Researcher: How does a nanobody grip a strand surface where aromatic side chains lie among charged and polar ones? The target is an ASCH domain-containing protein from Alphaproteobacteria.

Target sequence: MVSCNFKKRFAEPILAGTKAQTIRANRKRHARPGELTHLFTGMRTKYCRRLGVSVCIEATPIRMDLRQGVVFCNDGWIRSQEDLDAFAVRDGFGCWDELVAFWAAEHPGIDEFDGMLIRWQPLVAADPLAIAGAAA

Starting nanobody: EVQLLESGGGLVQPGGSLRLSCAASGRTGFIPYMAWFRQAPGKERELVSEIDYFGKTKYADSVKGRFTISRDNSKNTLYLQMNSLKPEDTAVYYCNAITVVDREEIDYWGQGTLVTVSS

Computed backbone of the complex, before any changes:
């Protein structure tokens, strides 16, 4: 079991299933495919909110070059504006430029980042007809 | 700008081994793909093996099981271990690095190193 904490802004995209991935710094242990991932905001505070639990479906190395606008991951290059925007949306942003601005604020002076891309099965409502509302 | 310098070529008998190296220098930064190509006399240049930044490899069918590509990202150095060499492996071997500048792919090539497999 692995717990992931998110900023409050990501609660709605995670619950809606439009965000089902996160990019984390390398550490000793990340979620592995098949493991449960518990999703929170405000973890270790009195405002802690559990958004849900889902199965990790991918945990792979990723490198981002924020200066050039290139992402390299297991699936290869992401470098066209269209593909970068789609990647940013899956990470919970409106577009690539918004993701870049967010990273610049959170990690000043870091133009290149090596880490781990973690994807989980998008959260779904407990509806008997199975709602396929999650997007990649 | 990236400069590539190959080394390790030479003359070897069939069944022998050689280890090629390629040192990348200059503004190397992030190099997502590195590869070995070869060109035998009278033939077109062909891919021998490719390796990405995370260590994922591809091999030409003719060298699978005999050649091993590897890279050291901290030194920006590419290697090719060539075992069980055959006369048909005789060629000039070229180091290739592929990066992206302004979202366009840019290829860099070394000058080549000669490998001769002869009895």
């Amino acid at each position: 079991m692995v717990s992931c904490n998110f900023k409050k802004r990501f609660a709605e995209p995670i619950l809606a299933g439009t965000k089902a991935q996160t990019i984390r710094a390398n550490r000793k242990r990340h979620a592995r495919p098949g493991e449960l991932t518990h999703l929170f905001t405000g973890m270790r505070t009195k405002y802690c909110r559990r958004l849900g639990v889902s199965v990790c479906i991918e945990a792979t190395p990723i490198r981002m070059d924020l200066r050039q606008g290139v992402v390299f991951c297991n699936d290869g290059w992401i470098r066209s504006q269209e593909d970068l925007d789609a990647f940013a949306v899956r990470d919970g942003f409106g577009c690539w430029d918004e993701l870049v601005a967010f990273w610049a604020a959170e990690h000043p002076g870091i133009d290149e980042f090596d880490g781990m891309l973690i994807r989980w099965q998008p959260l779904v409502a407990a509806d008997p007809l199975a709602i396929a509302g999650a997007a990649a | 700008e990236v400069q590539l310098l190959e080394s390790g070529g030479g003359l070897v008998q069939p069944g022998g081994s050689l280890r090629l190296s390629c040192a990348a220098s200059g503004r190397t930064g992030f190099i997502p793909y590195m590869a070995w190509f070869r060109q035998a006399p009278g033939k077109e240049r062909e891919l021998v093996s490719e390796i990405d930044y995370f260590g994922k490899t591809k091999y030409a069918d003719s060298v699978k099981g005999r050649f091993t590509i590897s890279r050291d990202n901290s030194k920006n150095t590419l290697y090719l271990q060539m075992n069980s060499l055959k006369p048909e492996d005789t060629a000039v071997y070229y180091c290739n690095a592929i990066t992206v500048v302004d979202r366009e792919e840019i290829d860099y090539w070394g000058q080549g190193t000669l490998v001769t497999v002869s009895s």

Modeller: It has to cover the rings while accommodating their polar neighbours. All structures and binding outcomes here are computed, and none has been measured. Numbering runs sequentially along each chain, without an antibody scheme, and every mutation is in the nanobody.

Researcher: Take Y to I at position 33 in CDR1, where tyrosine rests on target F72 and W77. Would this mutant be preferred over the starting design?

Modeller: No, the start is predicted to bind better. The mutant has no reliable pose, so I can only infer that isoleucine lacks the reach.

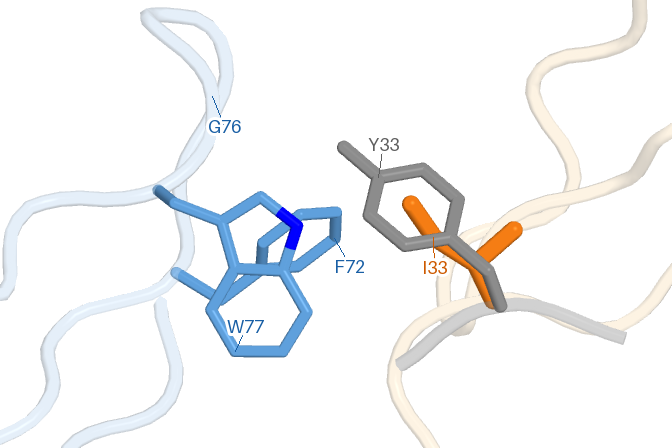
Y to I at position 33 near target F72, G76 and W77, with the old side chain gray, the new orange and target residues blue. Only one of the repeated predictions is pictured each time, with dashes for its possible hydrogen bonds; the description keeps to bonds found in a majority of the models.

Researcher: F30 in CDR1 touches target R63, F72 and W77. Does F to V at position 30 compromise recognition?

Modeller: Yes, predicted recognition suffers. The complex is uncertain, but valine is probably too small to span those residues.

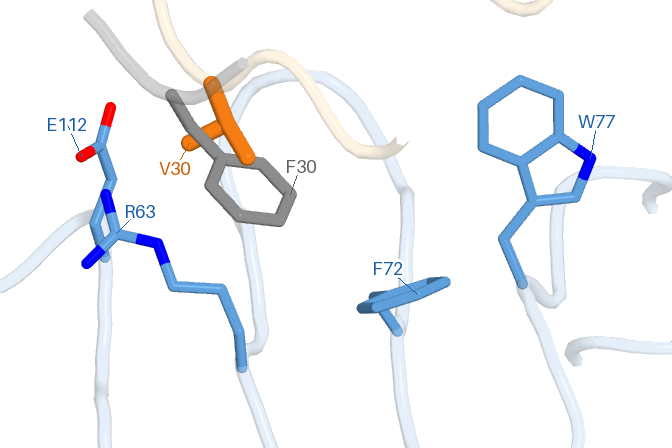
F to V at position 30, with target R63, F72, W77 and E112.

Researcher: Y53 in CDR2 hydrogen-bonds to target R63 and D114 and lies against R63 and F72. Could Y to N at position 53 boost binding?

Modeller: No, it likely reduces binding greatly, and no dependable pose emerges. Asparagine can hydrogen-bond, but lacks tyrosine's length and ring.

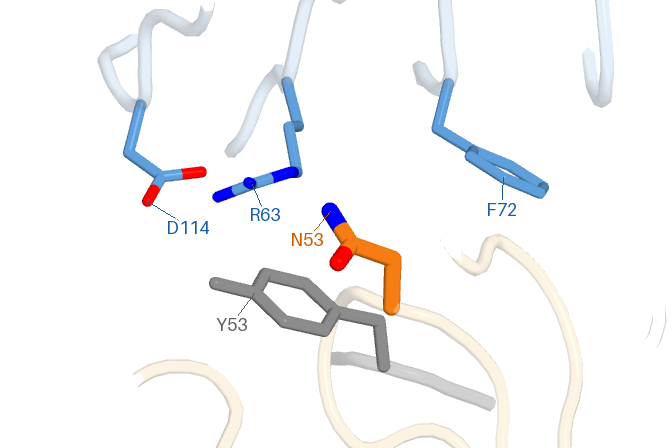
Y to N at position 53, with target R63, F72 and D114.

Researcher: Any benefit from Y to R at position 53, replacing that same tyrosine?

Modeller: None. It is a large predicted liability, again without a trustworthy pose. Arginine has length, but may repel target R63. Both results suggest the aromatic ring matters.

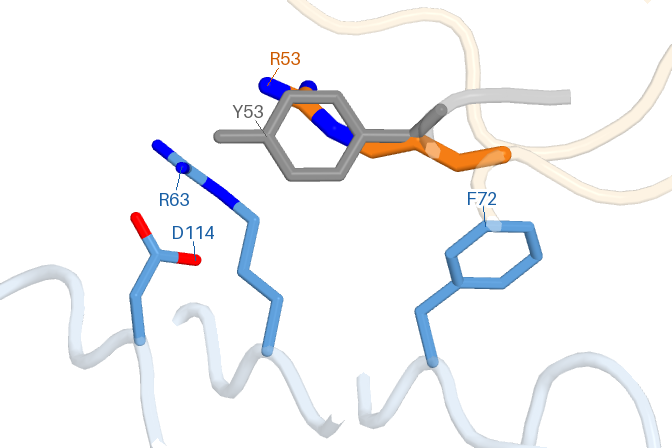
Y to R at position 53, with target R63, F72 and D114.

Researcher: Would Y to T at position 33, replacing the ring on target F72 and W77, be preferred?

Modeller: No, the running best is predicted to bind better. The mutant's placement is unresolved, though threonine, like isoleucine, is short and branches near the backbone.

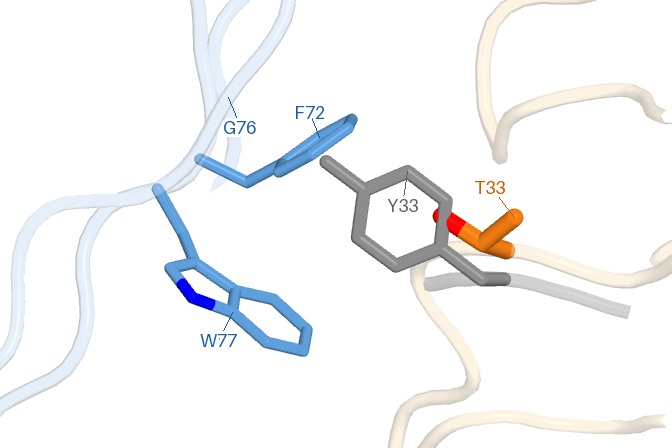
Y to T at position 33, with target F72, G76 and W77.

Researcher: D52 in CDR2 touches target F72. Does D to F at position 52 compromise recognition?

Modeller: No, predicted recognition improves greatly, and this becomes the running best. F52 lies across target N74, D75, G76 and W77, while nanobody Y33 loses contact with F72. The ring probably covers more surface and spares the cost of burying a charge near target D75.

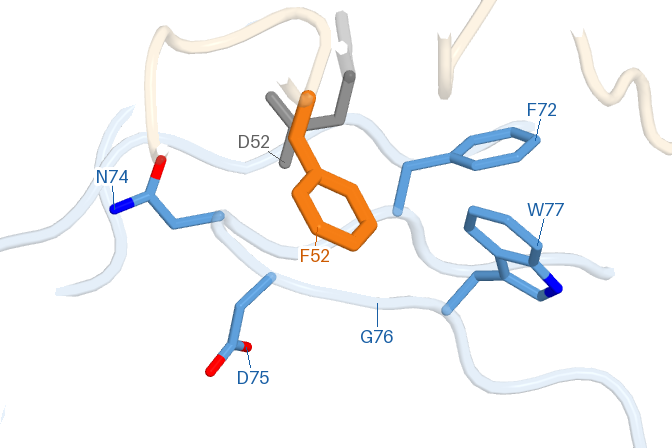
D to F at position 52, with target F72, N74, D75, G76 and W77.

Researcher: R103 in CDR3 hydrogen-bonds to target Q81 and the backbone of Q68 and G69, and leans on G69 and R79. Its own backbone bonds to Q68 and R79. Could R to V at position 103 boost binding?

Modeller: No, it likely reduces binding. Valine keeps only the backbone bond to R79. Nanobody F54 picks up target C73, but that apparently cannot replace arginine's network.

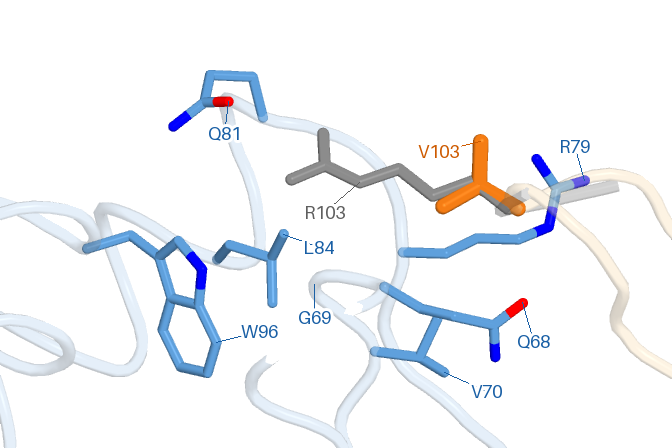
R to V at position 103, with target Q68, G69, V70, R79, Q81, L84 and W96.

Researcher: Y33 now touches only target W77. Any benefit from Y to V at position 33?

Modeller: None. It is a severe predicted liability, with no convincing pose. Reaching W77 may still matter, and valine is another short, branched residue.

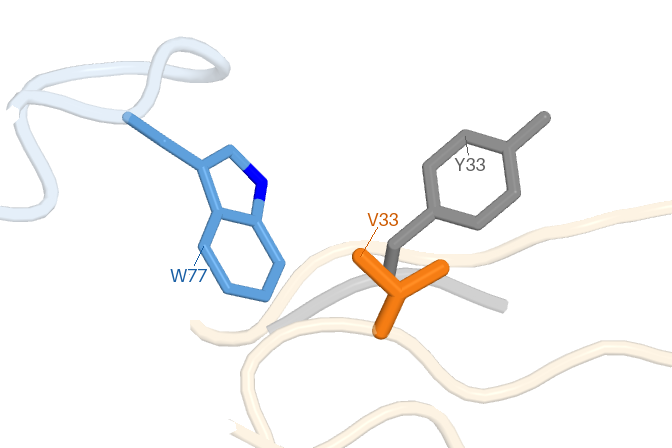
Y to V at position 33, with target W77.

Researcher: F30 now sits against target R63 and F72. Would F to N at position 30 be preferred?

Modeller: No, the running best is expected to bind better. Asparagine keeps F72 but loses R63. Nanobody D102 also loses its backbone bond to target Q68, while F54 gains target C73. As with valine, the missing broad ring is a plausible cause.

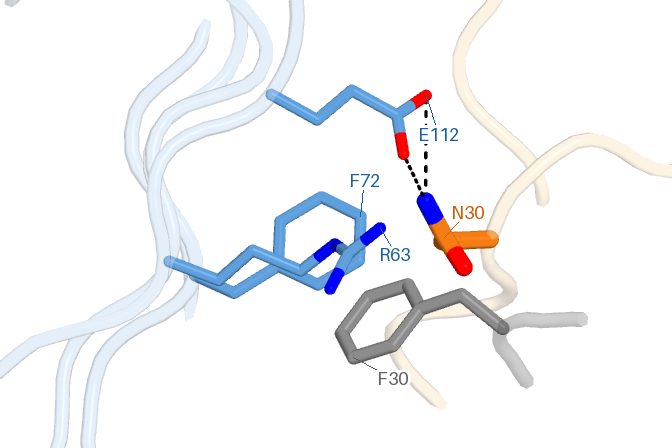
F to N at position 30, with target R63, F72 and E112.

Researcher: F54 in CDR2 covers target P61, I62 and R63. Does F to L at position 54 compromise recognition?

Modeller: Yes, in the prediction it does. Leucine keeps P61 and I62, loses R63, and adds F72, C73 and N74. The contacts alone don't explain the drop, though a flat ring may fit this strand better.

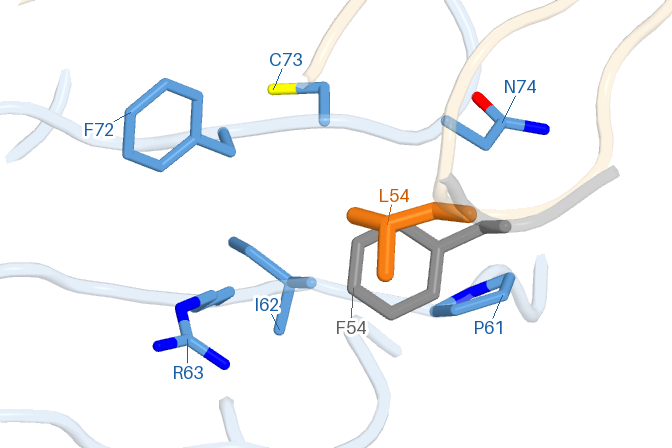
F to L at position 54, with target P61, I62, R63, F72, C73 and N74.

Researcher: V100 in CDR3 nestles against target V70, F72 and W77, and its backbone bonds to Q68. Could V to F at position 100 boost binding?

Modeller: No, binding likely stays level, so valine remains. Phenylalanine keeps F72 and W77 and gains R79, but loses V70 and the Q68 bond. Nanobody F54 adds target C73. Gains and losses seem to cancel.

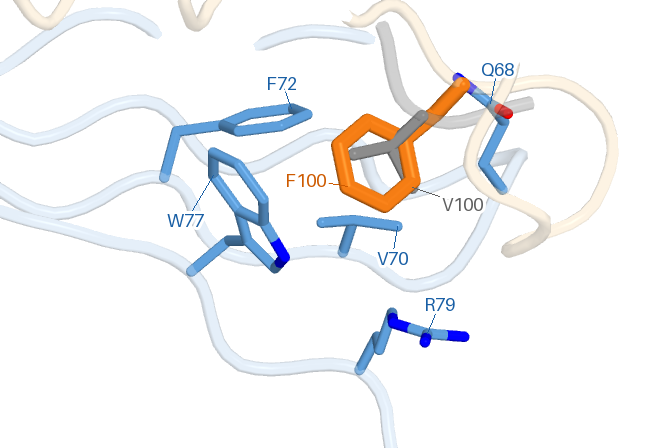
V to F at position 100, with target Q68, V70, F72, W77 and R79.

Researcher: Any benefit from R to W at position 103, replacing the arginine that links target Q68, G69, R79 and Q81?

Modeller: None. The predicted loss is large and the pose doubtful. Tryptophan offers bulk but, like valine, presumably cannot reproduce arginine's hydrogen bonds.

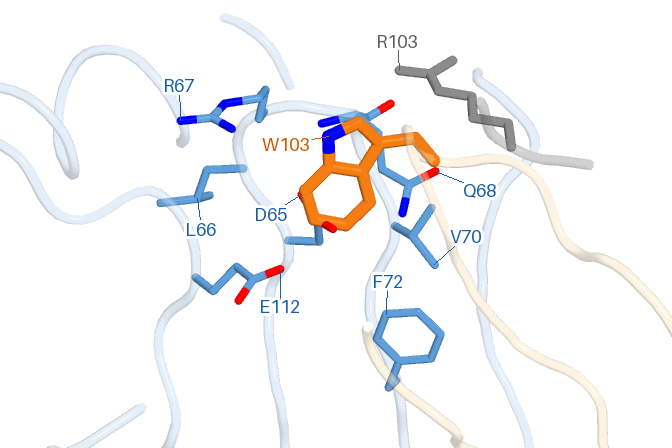
R to W at position 103, overlaid on the earlier design's pose, with target D65, L66, R67, Q68, V70, F72 and E112.

Researcher: F52 spans target N74 through W77. Would F to N at position 52 be preferred?

Modeller: No, the running best is predicted to bind far better. Asparagine touches target F72 and hydrogen-bonds to D75 and the N74 backbone. Nanobody Y33 also bonds to D75 and regains F72. However, nanobody V100 loses target V70, and E105 loses its packing and salt bridge with target R79. Together with aspartate, this suggests small polar residues cannot match the ring here, even with new hydrogen bonds.

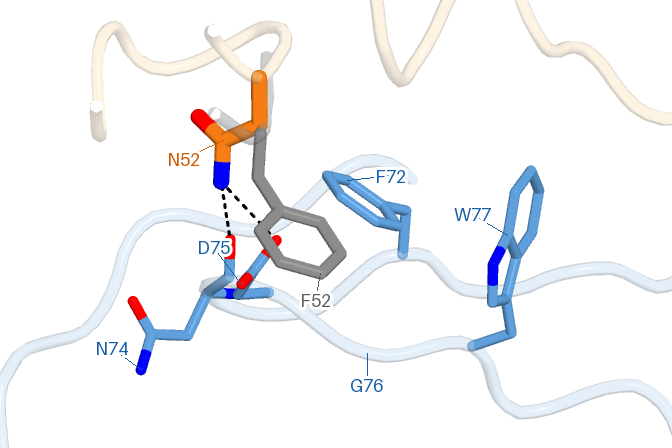
F to N at position 52, with target F72, N74, D75, G76 and W77.

Researcher: I98 in CDR3 touches target W77. Does I to P at position 98 compromise recognition?

Modeller: Yes, predicted recognition falls sharply, and the mutant cannot be placed with confidence. Proline removes a backbone hydrogen-bond donor and may distort the base of the loop.

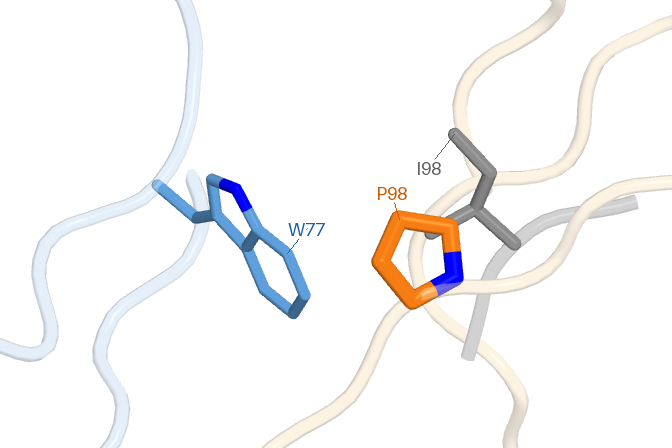
I to P at position 98, with target W77.

Researcher: P32 in CDR1 meets target F72 and W77. Could P to V at position 32 boost binding?

Modeller: No, it likely weakens binding greatly. Valine keeps both contacts, but nanobody F30 leaves target R63 and F72 for Q68. Nanobody F54 and V100 gain target C73 and R79, respectively. Proline may hold the loop so that F30 lands well.

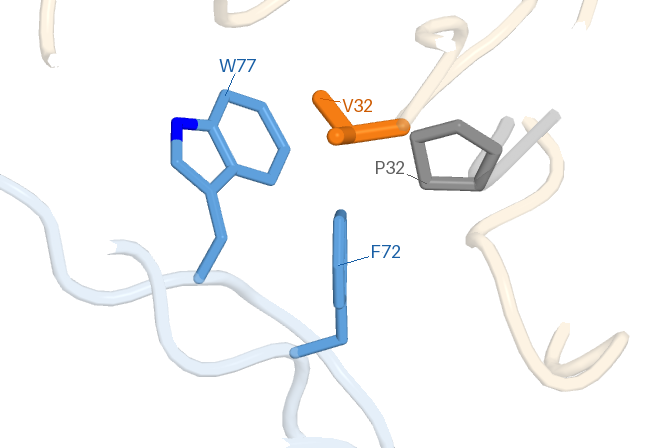
P to V at position 32, with target F72 and W77.

Researcher: K56 in CDR2 touches target N74. Any benefit from K to P at position 56?

Modeller: Yes, a predicted benefit, and the mutant becomes the running best. Proline contacts both N74 and D75, and nanobody F54 gains target C73. That gain also appears in weaker mutants, so a snugger, stiffer loop is the likelier explanation.

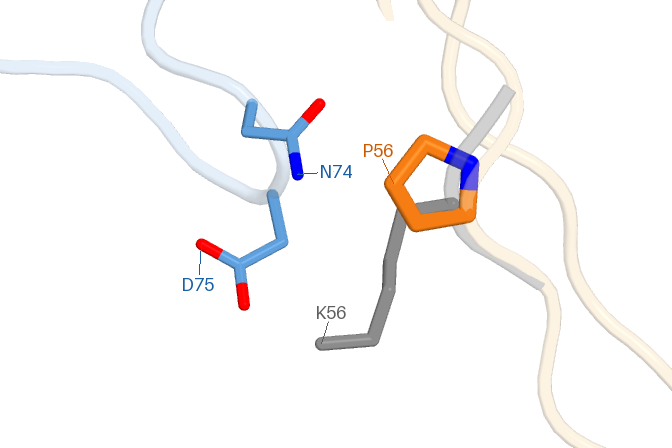
K to P at position 56, with target N74 and D75.

Researcher: Y33 still rests on target W77. Would Y to R at position 33 be preferred?

Modeller: No, neither is predicted to bind better, so tyrosine stays. Arginine keeps the W77 contact. Its length and flat charged tip may stand in for a ring in a way the short, branched residues cannot.

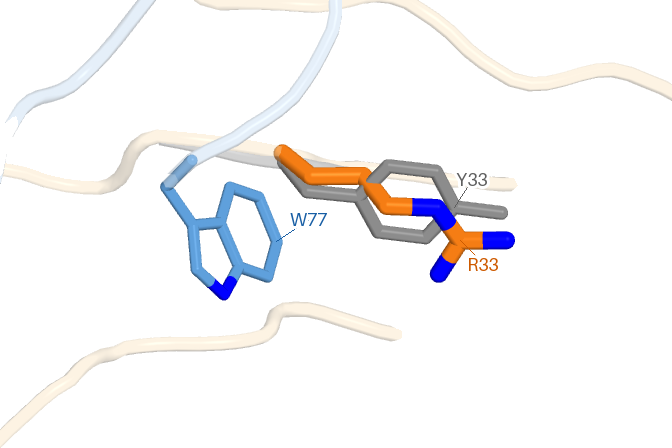
Y to R at position 33, with target W77.

Researcher: Which design is best overall?

Modeller: The one combining D to F at position 52 with K to P at position 56. Its modelled interface is confident, and it is predicted to bind far better than the start.

Final nanobody: EVQLLESGGGLVQPGGSLRLSCAASGRTGFIPYMAWFRQAPGKERELVSEIFYFGPTKYADSVKGRFTISRDNSKNTLYLQMNSLKPEDTAVYYCNAITVVDREEIDYWGQGTLVTVSS

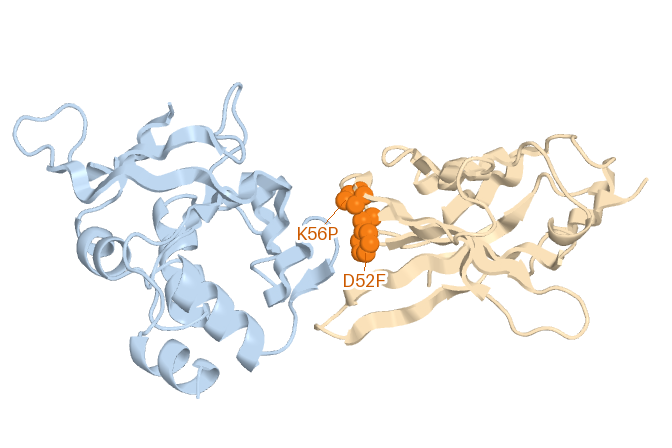
The final complex, with the target pale blue, the nanobody pale orange and the side chains changed from the start as orange spheres.

Researcher: What does this target want from a binder?

Modeller: The predictions favor broad coverage of target F72, W77 and their neighbours. On the nanobody, that means phenylalanine at 30, 52 and 54, proline at 32 and 56, isoleucine at 98, and a long side chain at 33, tyrosine or arginine. Position 100 accepts valine or phenylalanine. Tyrosine is favored at 53, judging from the starting design, although it is not among the final contacts. At the polar edge, nanobody R103 hydrogen-bonds to target Q68, G69, R79 and Q81, while E105 forms a salt bridge with target R79.

The predictions argue against shrinking the rings at 30, 33 and 52 through 54, putting arginine at 53 or a hydrophobic residue at 103, removing proline at 32, or introducing it at 98.